# Nanobody replacements against an asterid glycosyltransferase

The target is a glycosyltransferase from the asterid plants, possibly just one domain of it.

Target sequence: MTISRQGKKQKVLMFPWLGHGHISPFLELAKKLNNTNLFDIYLCSTPANVSSIKKPLANDGSLAVRFIELHLRELPDLPPHLHTTNGLPLHLMPTLKKAFDKASPKFSRILEELQPDLLIYDLIQH

The binder is a 114-residue nanobody, numbered sequentially rather than by an antibody scheme.

Starting sequence: QVQLVESGGGLVQVGGSLRLSCVVSGSVSSLFNMGWYRQAPGKRREMVADIFITGTINYAGSVKGRFTISRDNAKKTSYLQMNNVKPEDTGVYYCRLINRGDYWGQGTQVTVSS

Predicted complex (target, then binder):
Amino acid sequence: MTISRQGKKQKVLMFPWLGHGHISPFLELAKKLNNTNLFDIYLCSTPANVSSIKKPLANDGSLAVRFIELHLRELPDLPPHLHTTNGLPLHLMPTLKKAFDKASPKFSRILEELQPDLLIYDLIQH
Amino acid sequence: QVQLVESGGGLVQVGGSLRLSCVVSGSVSSLFNMGWYRQAPGKRREMVADIFITGTINYAGSVKGRFTISRDNAKKTSYLQMNNVKPEDTGVYYCRLINRGDYWGQGTQVTVSS
Repeated sequence: MTISRQGKKQKVLMFPWLGHGHISPFLELAKKLNNTNLFDIYLCSTPANVSSIKKPLANDGSLAVRFIELHLRELPDLPPHLHTTNGLPLHLMPTLKKAFDKASPKFSRILEELQPDLLIYDLIQH
Repeated sequence: QVQLVESGGGLVQVGGSLRLSCVVSGSVSSLFNMGWYRQAPGKRREMVADIFITGTINYAGSVKGRFTISRDNAKKTSYLQMNNVKPEDTGVYYCRLINRGDYWGQGTQVTVSS
């Protein structure tokens, strides 16, 4: 059996809070880490945020980060397009936080399979 | 104890199509993260596409709209469908199991000729 270990890179998983103001700094850090050629960088967020980041303007850059979607539970007053703080009515913020907390088992599954060498996350802030 | 075997490489004409397969054998869960990478002569190995256990798919900008990654969990197989190939798609294509062990296949050559 021949095994190639060319360019072993450390896996970094980024898990910011669900708003543009939290995600943007993580993307800037990802650019810097990617330039070192020492890291494979993954960013976990909801489909709504991932879709927003991948818009044509973001699509023009190199792929500095690979996305992993975290699918929150769909609720009647919190459909999937509202799984983001961007433009979210203030009264729905507690509902989003609850849905995010309930996704802990799904996030654990992502961690178990990916086995990142480093997890970078922020504390939930308002 | 995990092995990845690529197949389906070969010579293809510009604008043509080719389907690569990667079979994973050994102890691996029924859901797994897979990636396809390529390396052209004189260049670094680059990501082409990956698919995660959540169903999320990422593509390199250079192949988006032309290549499609998929997987068959029952067969422990990932596929890379390459359509409308271009000369710059020439290279050795590797599949990768993206997990703790981080396994790679030995590669399959794809050559795009005019």

The site spans the target's strand residues Lys11, Asp40, Tyr42 and Arg66 to Glu69, helical residues including Arg109, Ile110 and Glu113, and nearby loops. All structures and binding outcomes here are computed predictions, not measurements.

Each round alters the parent, the best design so far. Replacements are in the binder, and the residues they contact belong to the target.

## Round 1: F32P and Y59F

Phe32 in CDR1 grazes Glu113, and Tyr59 in CDR2 grazes Leu63. The pair is predicted to be beneficial and is carried forward. Pro32 rests against Glu113, while Phe59 stays peripheral. Proline may steady the loop, but neither replacement is tested alone.

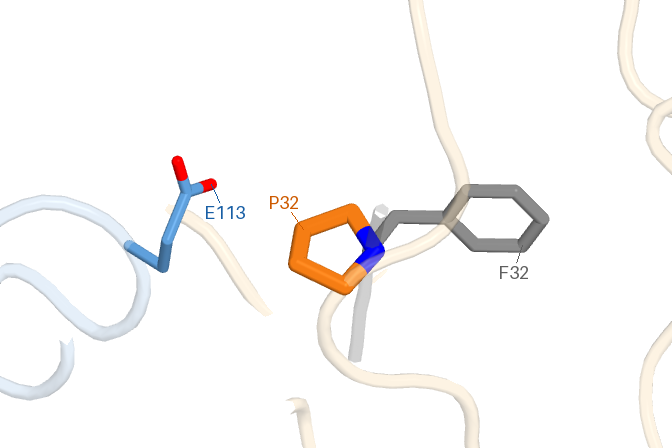
F32P beside target Glu113, with the old side chain gray, the new one orange and target residues blue. Each close-up shows one of several predicted models, with close polar atoms joined by dashes; the discussion ignores those that don't recur across predictions.

## Round 2: T56M

Thr56 in CDR2 lies against Phe67, Ile68 and Glu69 and hydrogen-bonds to the Glu69 backbone. Predicted affinity decreases sharply, so the parent stays. The variant has no reliable placement, probably because methionine is longer and lacks the hydroxyl suited to this strand.

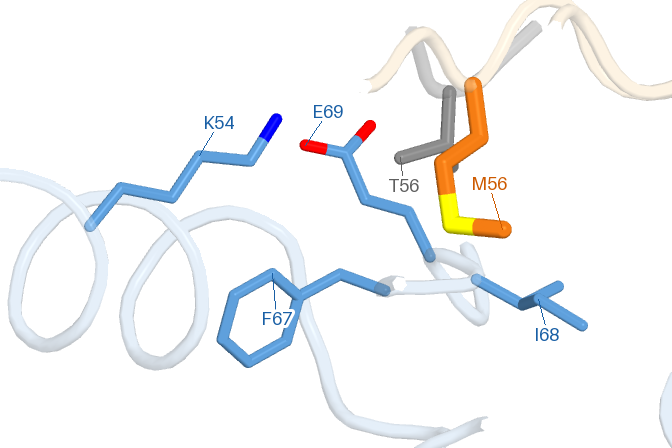
T56M overlaid on the parent's pose, near target Phe67, Ile68 and Glu69.

## Round 3: I98L and R100H

In CDR3, Ile98 brushes Lys11, Tyr42, Glu113 and Leu114. Arg100 leans on and hydrogen-bonds to Gln115, and its backbone bonds to Lys8. The pair is predicted to be highly damaging and is dropped. The binding mode becomes uncertain. Histidine may lack arginine's reach, though Leu98 could contribute.

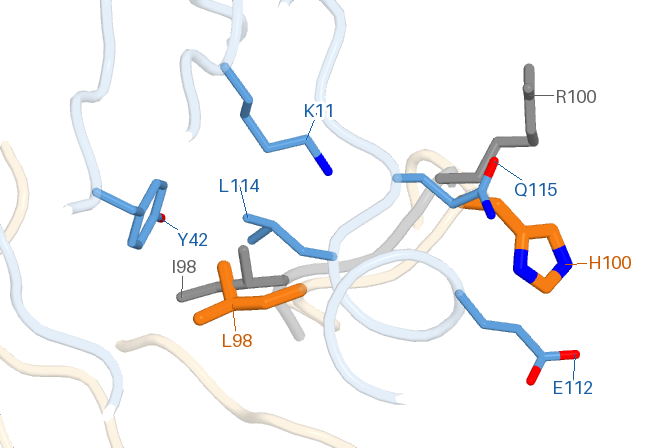
R100H and I98L with target Lys11, Tyr42, Leu114 and Gln115.

## Round 4: T56K and R100I

Thr56 bonds to the Glu69 backbone, and Arg100 to Lys8 and Gln115. This combination is expected to hurt badly and is not kept. No dependable complex emerges. Both hydrogen-bonding groups, hydroxyl and guanidinium, are removed, and either loss might suffice.

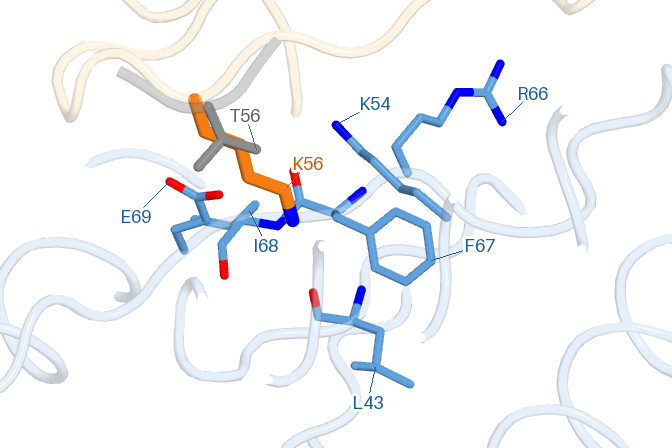
T56K superimposed on the parent's pose, near target Arg66 to Glu69.

## Round 5: P32L and N99R

Pro32 rests on Glu113, and Asn99 in CDR3 bonds to Lys11 through its backbone. Predicted affinity decreases steeply, and both are discarded. Leu32 and Arg99 preserve those interactions, so the contacts do not explain the drop.

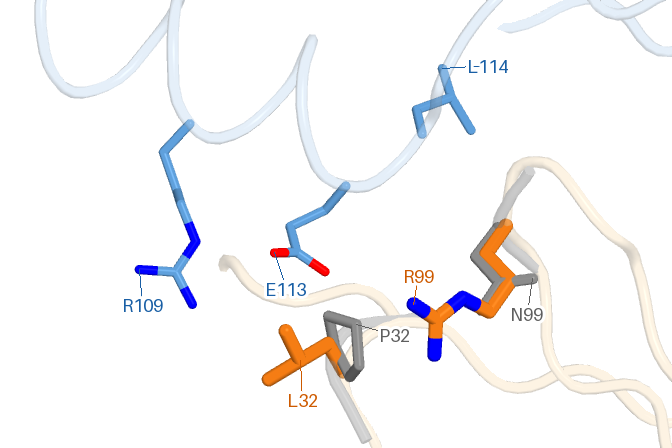
N99R and P32L with target Arg109, Glu113 and Leu114.

## Round 6: N33H and F52G

Asn33 in CDR1 skims Glu113 and Leu114, while Phe52 in CDR2 sits against Tyr42, Arg66 and Ile68. The pair is predicted to be strongly deleterious, leaving the parent in place. The nanobody finds no clear position. Glycine probably leaves the hydrophobic patch uncovered, although His33 may share the blame.

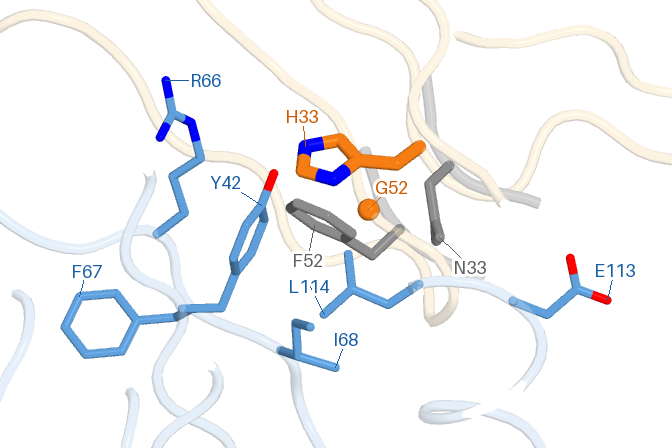
F52G and N33H with target Tyr42, Arg66, Ile68, Glu113 and Leu114.

## Round 7: D50G and R100K

Asp50 in CDR2 forms a salt bridge with Arg66, and Arg100 engages Lys8 and Gln115. Together the replacements are expected to hurt considerably and are set aside. The modelled arrangement is unreliable. Glycine cannot pair with Arg66, and lysine keeps arginine's charge with fewer hydrogen-bond donors; either could matter.

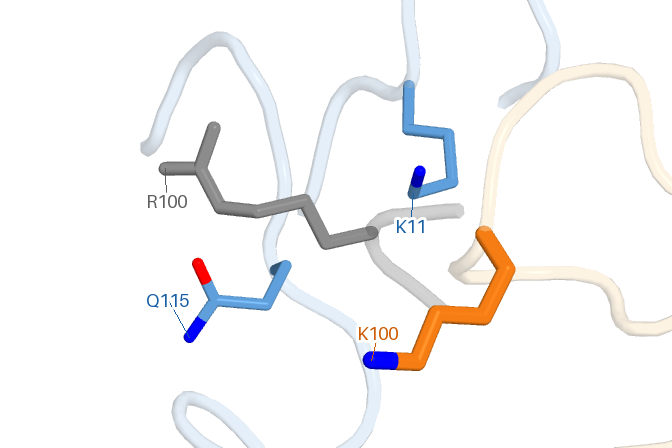
R100K overlaid on the parent's pose, near target Lys11 and Gln115.

## Round 8: N58F and I98K

Asn58 in CDR2 lies against Arg66 and hydrogen-bonds to the Phe67 backbone, while Ile98 lightly touches Lys11 and its surroundings. A large decrease in affinity is predicted, so the parent stands. No convincing fit is found. Phenylalanine cannot make the side-chain bond, and Lys98 may be repelled by Lys11.

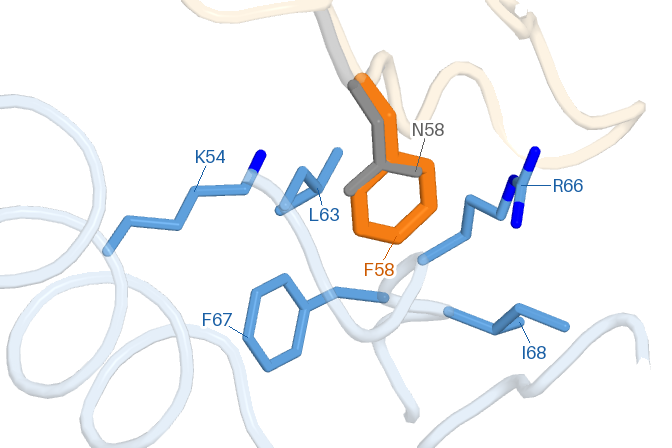
N58F superimposed on the parent's pose, near target Leu63, Arg66 and Phe67.

## Round 9: N58F and F59W

Asn58 bonds to the Phe67 backbone, and neighboring Phe59 brushes Leu63. The pair is predicted to be severely damaging and is rejected. Placement is again uncertain. Recurring in both rounds, N58F is the likelier cause, though it is never isolated.

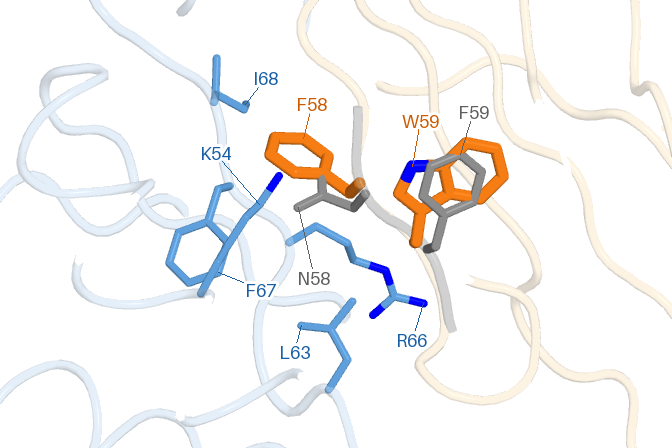
N58F and F59W overlaid on the parent's pose, near target Leu63, Arg66 and Phe67.

## Round 10: F52Y

Phe52 covers Tyr42, Arg66 and Ile68. Adding a hydroxyl is predicted to be markedly deleterious, and phenylalanine stays. The variant has no trustworthy binding mode, suggesting little room for extra length or polarity here.

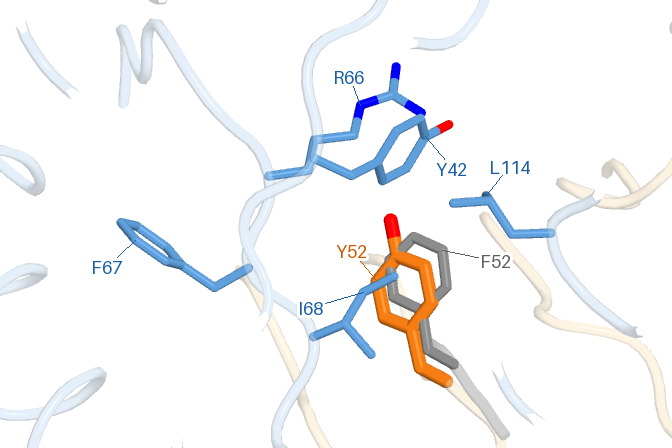
F52Y with target Tyr42, Arg66 and Ile68.

## Round 11: N58G and I98P

Asn58 touches Arg66 and bonds to Phe67, while Ile98 makes only glancing contacts. Predicted affinity decreases greatly, and neither is retained. The complex is poorly defined. Glycine removes the amide that bonds to the strand, and proline may distort CDR3.

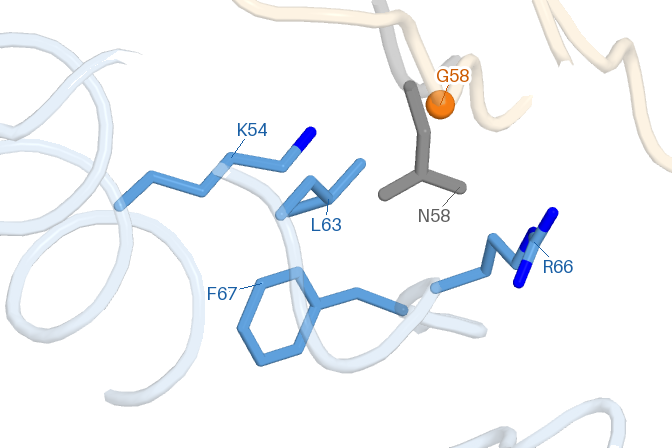
N58G superimposed on the parent's pose, near target Leu63, Arg66 and Phe67.

## Round 12: R100D

Arg100 bonds to Gln115 and, through its backbone, Lys8. Reversing its charge is expected to hurt substantially, so arginine remains. Asp100 still touches Gln115 but loses both bonds, and a new bond from framework Arg44 to target Asn37 does not compensate. A long hydrogen-bond donor seems to suit this spot.

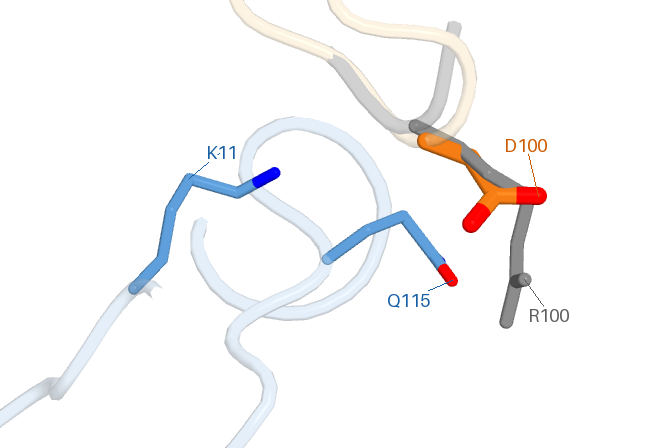
R100D with target Lys11 and Gln115.

## Round 13: I53L

Ile53 in CDR2 rests on the helical residues Arg109 and Glu113. The replacement is predicted to be advantageous and joins the parent. Leu53 keeps both contacts and reaches Ile110, perhaps because branching farther from the backbone fits the helix better. In CDR1, Ser29 gains a hydrogen bond to Glu113 as Pro32 loses its packing there.

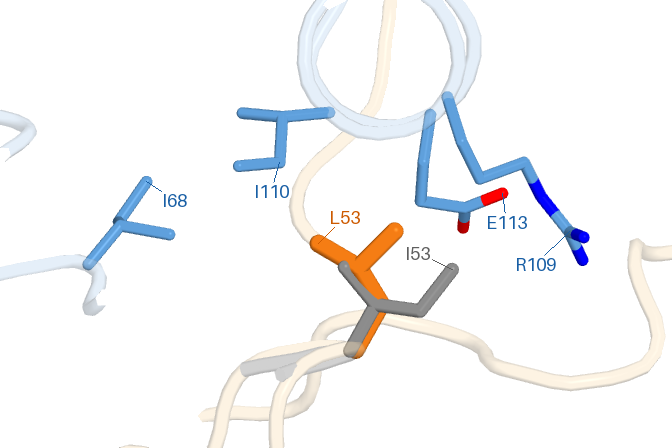
I53L with target Ile68, Arg109, Ile110 and Glu113.

## Round 14: T56E and Y103R

Thr56 lies along Phe67 to Glu69, whereas Tyr103 in CDR3 has no lasting target contact. The pair is predicted to be very damaging and is dropped. No reliable placement results. Glu56 is the likelier cause, since it lacks the hydroxyl and brings negative charge near Glu69.

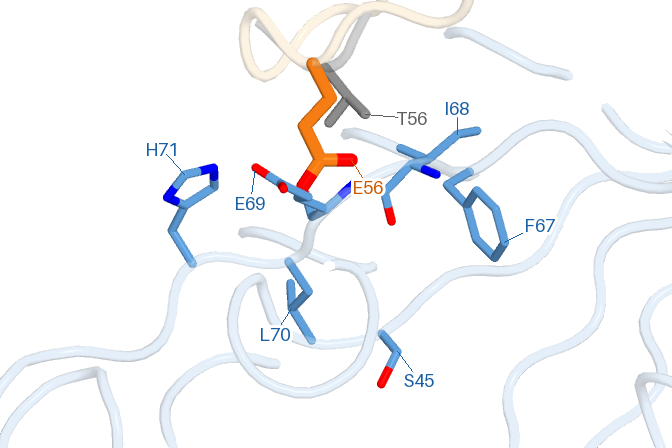
T56E overlaid on the parent's pose, near target Phe67 to His71.

## Round 15: F52W

In this parent, Phe52 contacts Tyr42 and Ile68. With tryptophan, predicted affinity decreases sharply, and the parent is unchanged. The binding mode is unresolved, plausibly because the larger ring crowds the patch.

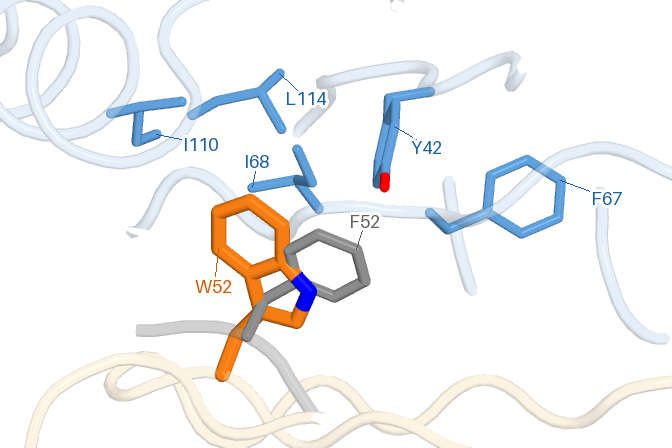
F52W with target Tyr42, Ile68, Ile110 and Leu114.

## Round 16: F52Y and L53F

Phe52 meets Tyr42 and Ile68, and Leu53 meets Arg109, Ile110 and Glu113. The pair is predicted to be strongly deleterious and is discarded. Both new rings keep those partners. Pro32 regains Glu113 and binder Asn33 bonds to its backbone, but the Ser29 bond disappears, as does binder Thr54's bond to the Glu69 backbone. Added bulk may shift CDR2, and F52Y alone already fared poorly.

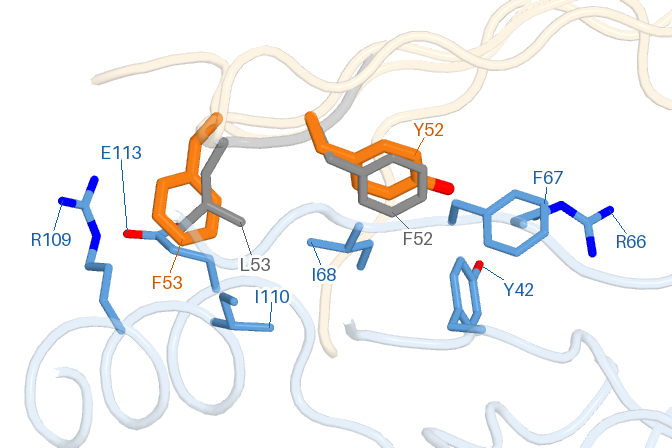
L53F and F52Y with target Tyr42, Ile68, Arg109, Ile110 and Glu113.

## Round 17: F52M and I57K

Phe52 sits on Tyr42 and Ile68, and Ile57 in CDR2 bonds to Lys54 through its backbone. The pair is expected to help and is carried forward. Met52 and Lys57 preserve these contacts, and Thr56 gains a further hydrogen bond to Glu69. Flexible methionine may let the loop settle closer, but the credit cannot be divided.

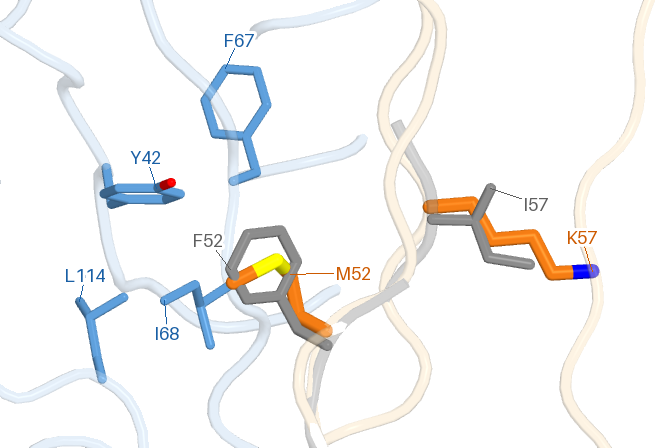
F52M and I57K with target Tyr42, Phe67, Ile68 and Leu114.

## The resulting design

The best design carries F32P, F52M, I53L, I57K and Y59F. Its interface is modelled with confidence, and its predicted binding is far better than the starting design's.

Final sequence: QVQLVESGGGLVQVGGSLRLSCVVSGSVSSLPNMGWYRQAPGKRREMVADIMLTGTKNFAGSVKGRFTISRDNAKKTSYLQMNNVKPEDTGVYYCRLINRGDYWGQGTQVTVSS

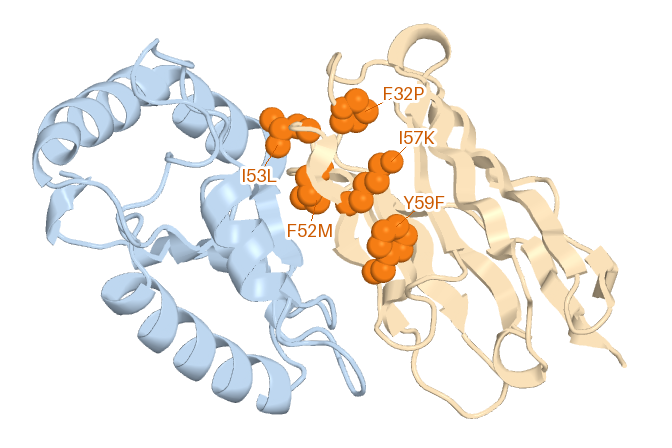
The final complex, with the target pale blue, the binder pale orange and side chains that differ from the start as orange spheres.

## What this target wants

The predictions favor a CDR2 fitted closely along the target's Arg66 to Glu69 strand. Small polar side chains suit it, with binder Thr54 and Thr56 bonding to the Glu69 backbone and Asn58 to that of Phe67. Beside them, the predictions favor moderately sized hydrophobic residues: methionine or phenylalanine at 52 over Tyr42 and Ile68, and leucine at 53 against the Ile110 helix.

Around this core, binder Ser29 bonds to Glu113, Tyr37 to Arg66 and Arg100 to Gln115, while Arg96 forms a salt bridge with Asp40. Binder positions 57 and 99 bond through their backbones.

The predictions disfavor tyrosine or tryptophan at 52, methionine at 56 and aspartate at 100. Evidence from paired replacements also argues, less directly, against glycine at 50 or 52, phenylalanine at 53, charge at 56, and replacing Asn58 or Ile98.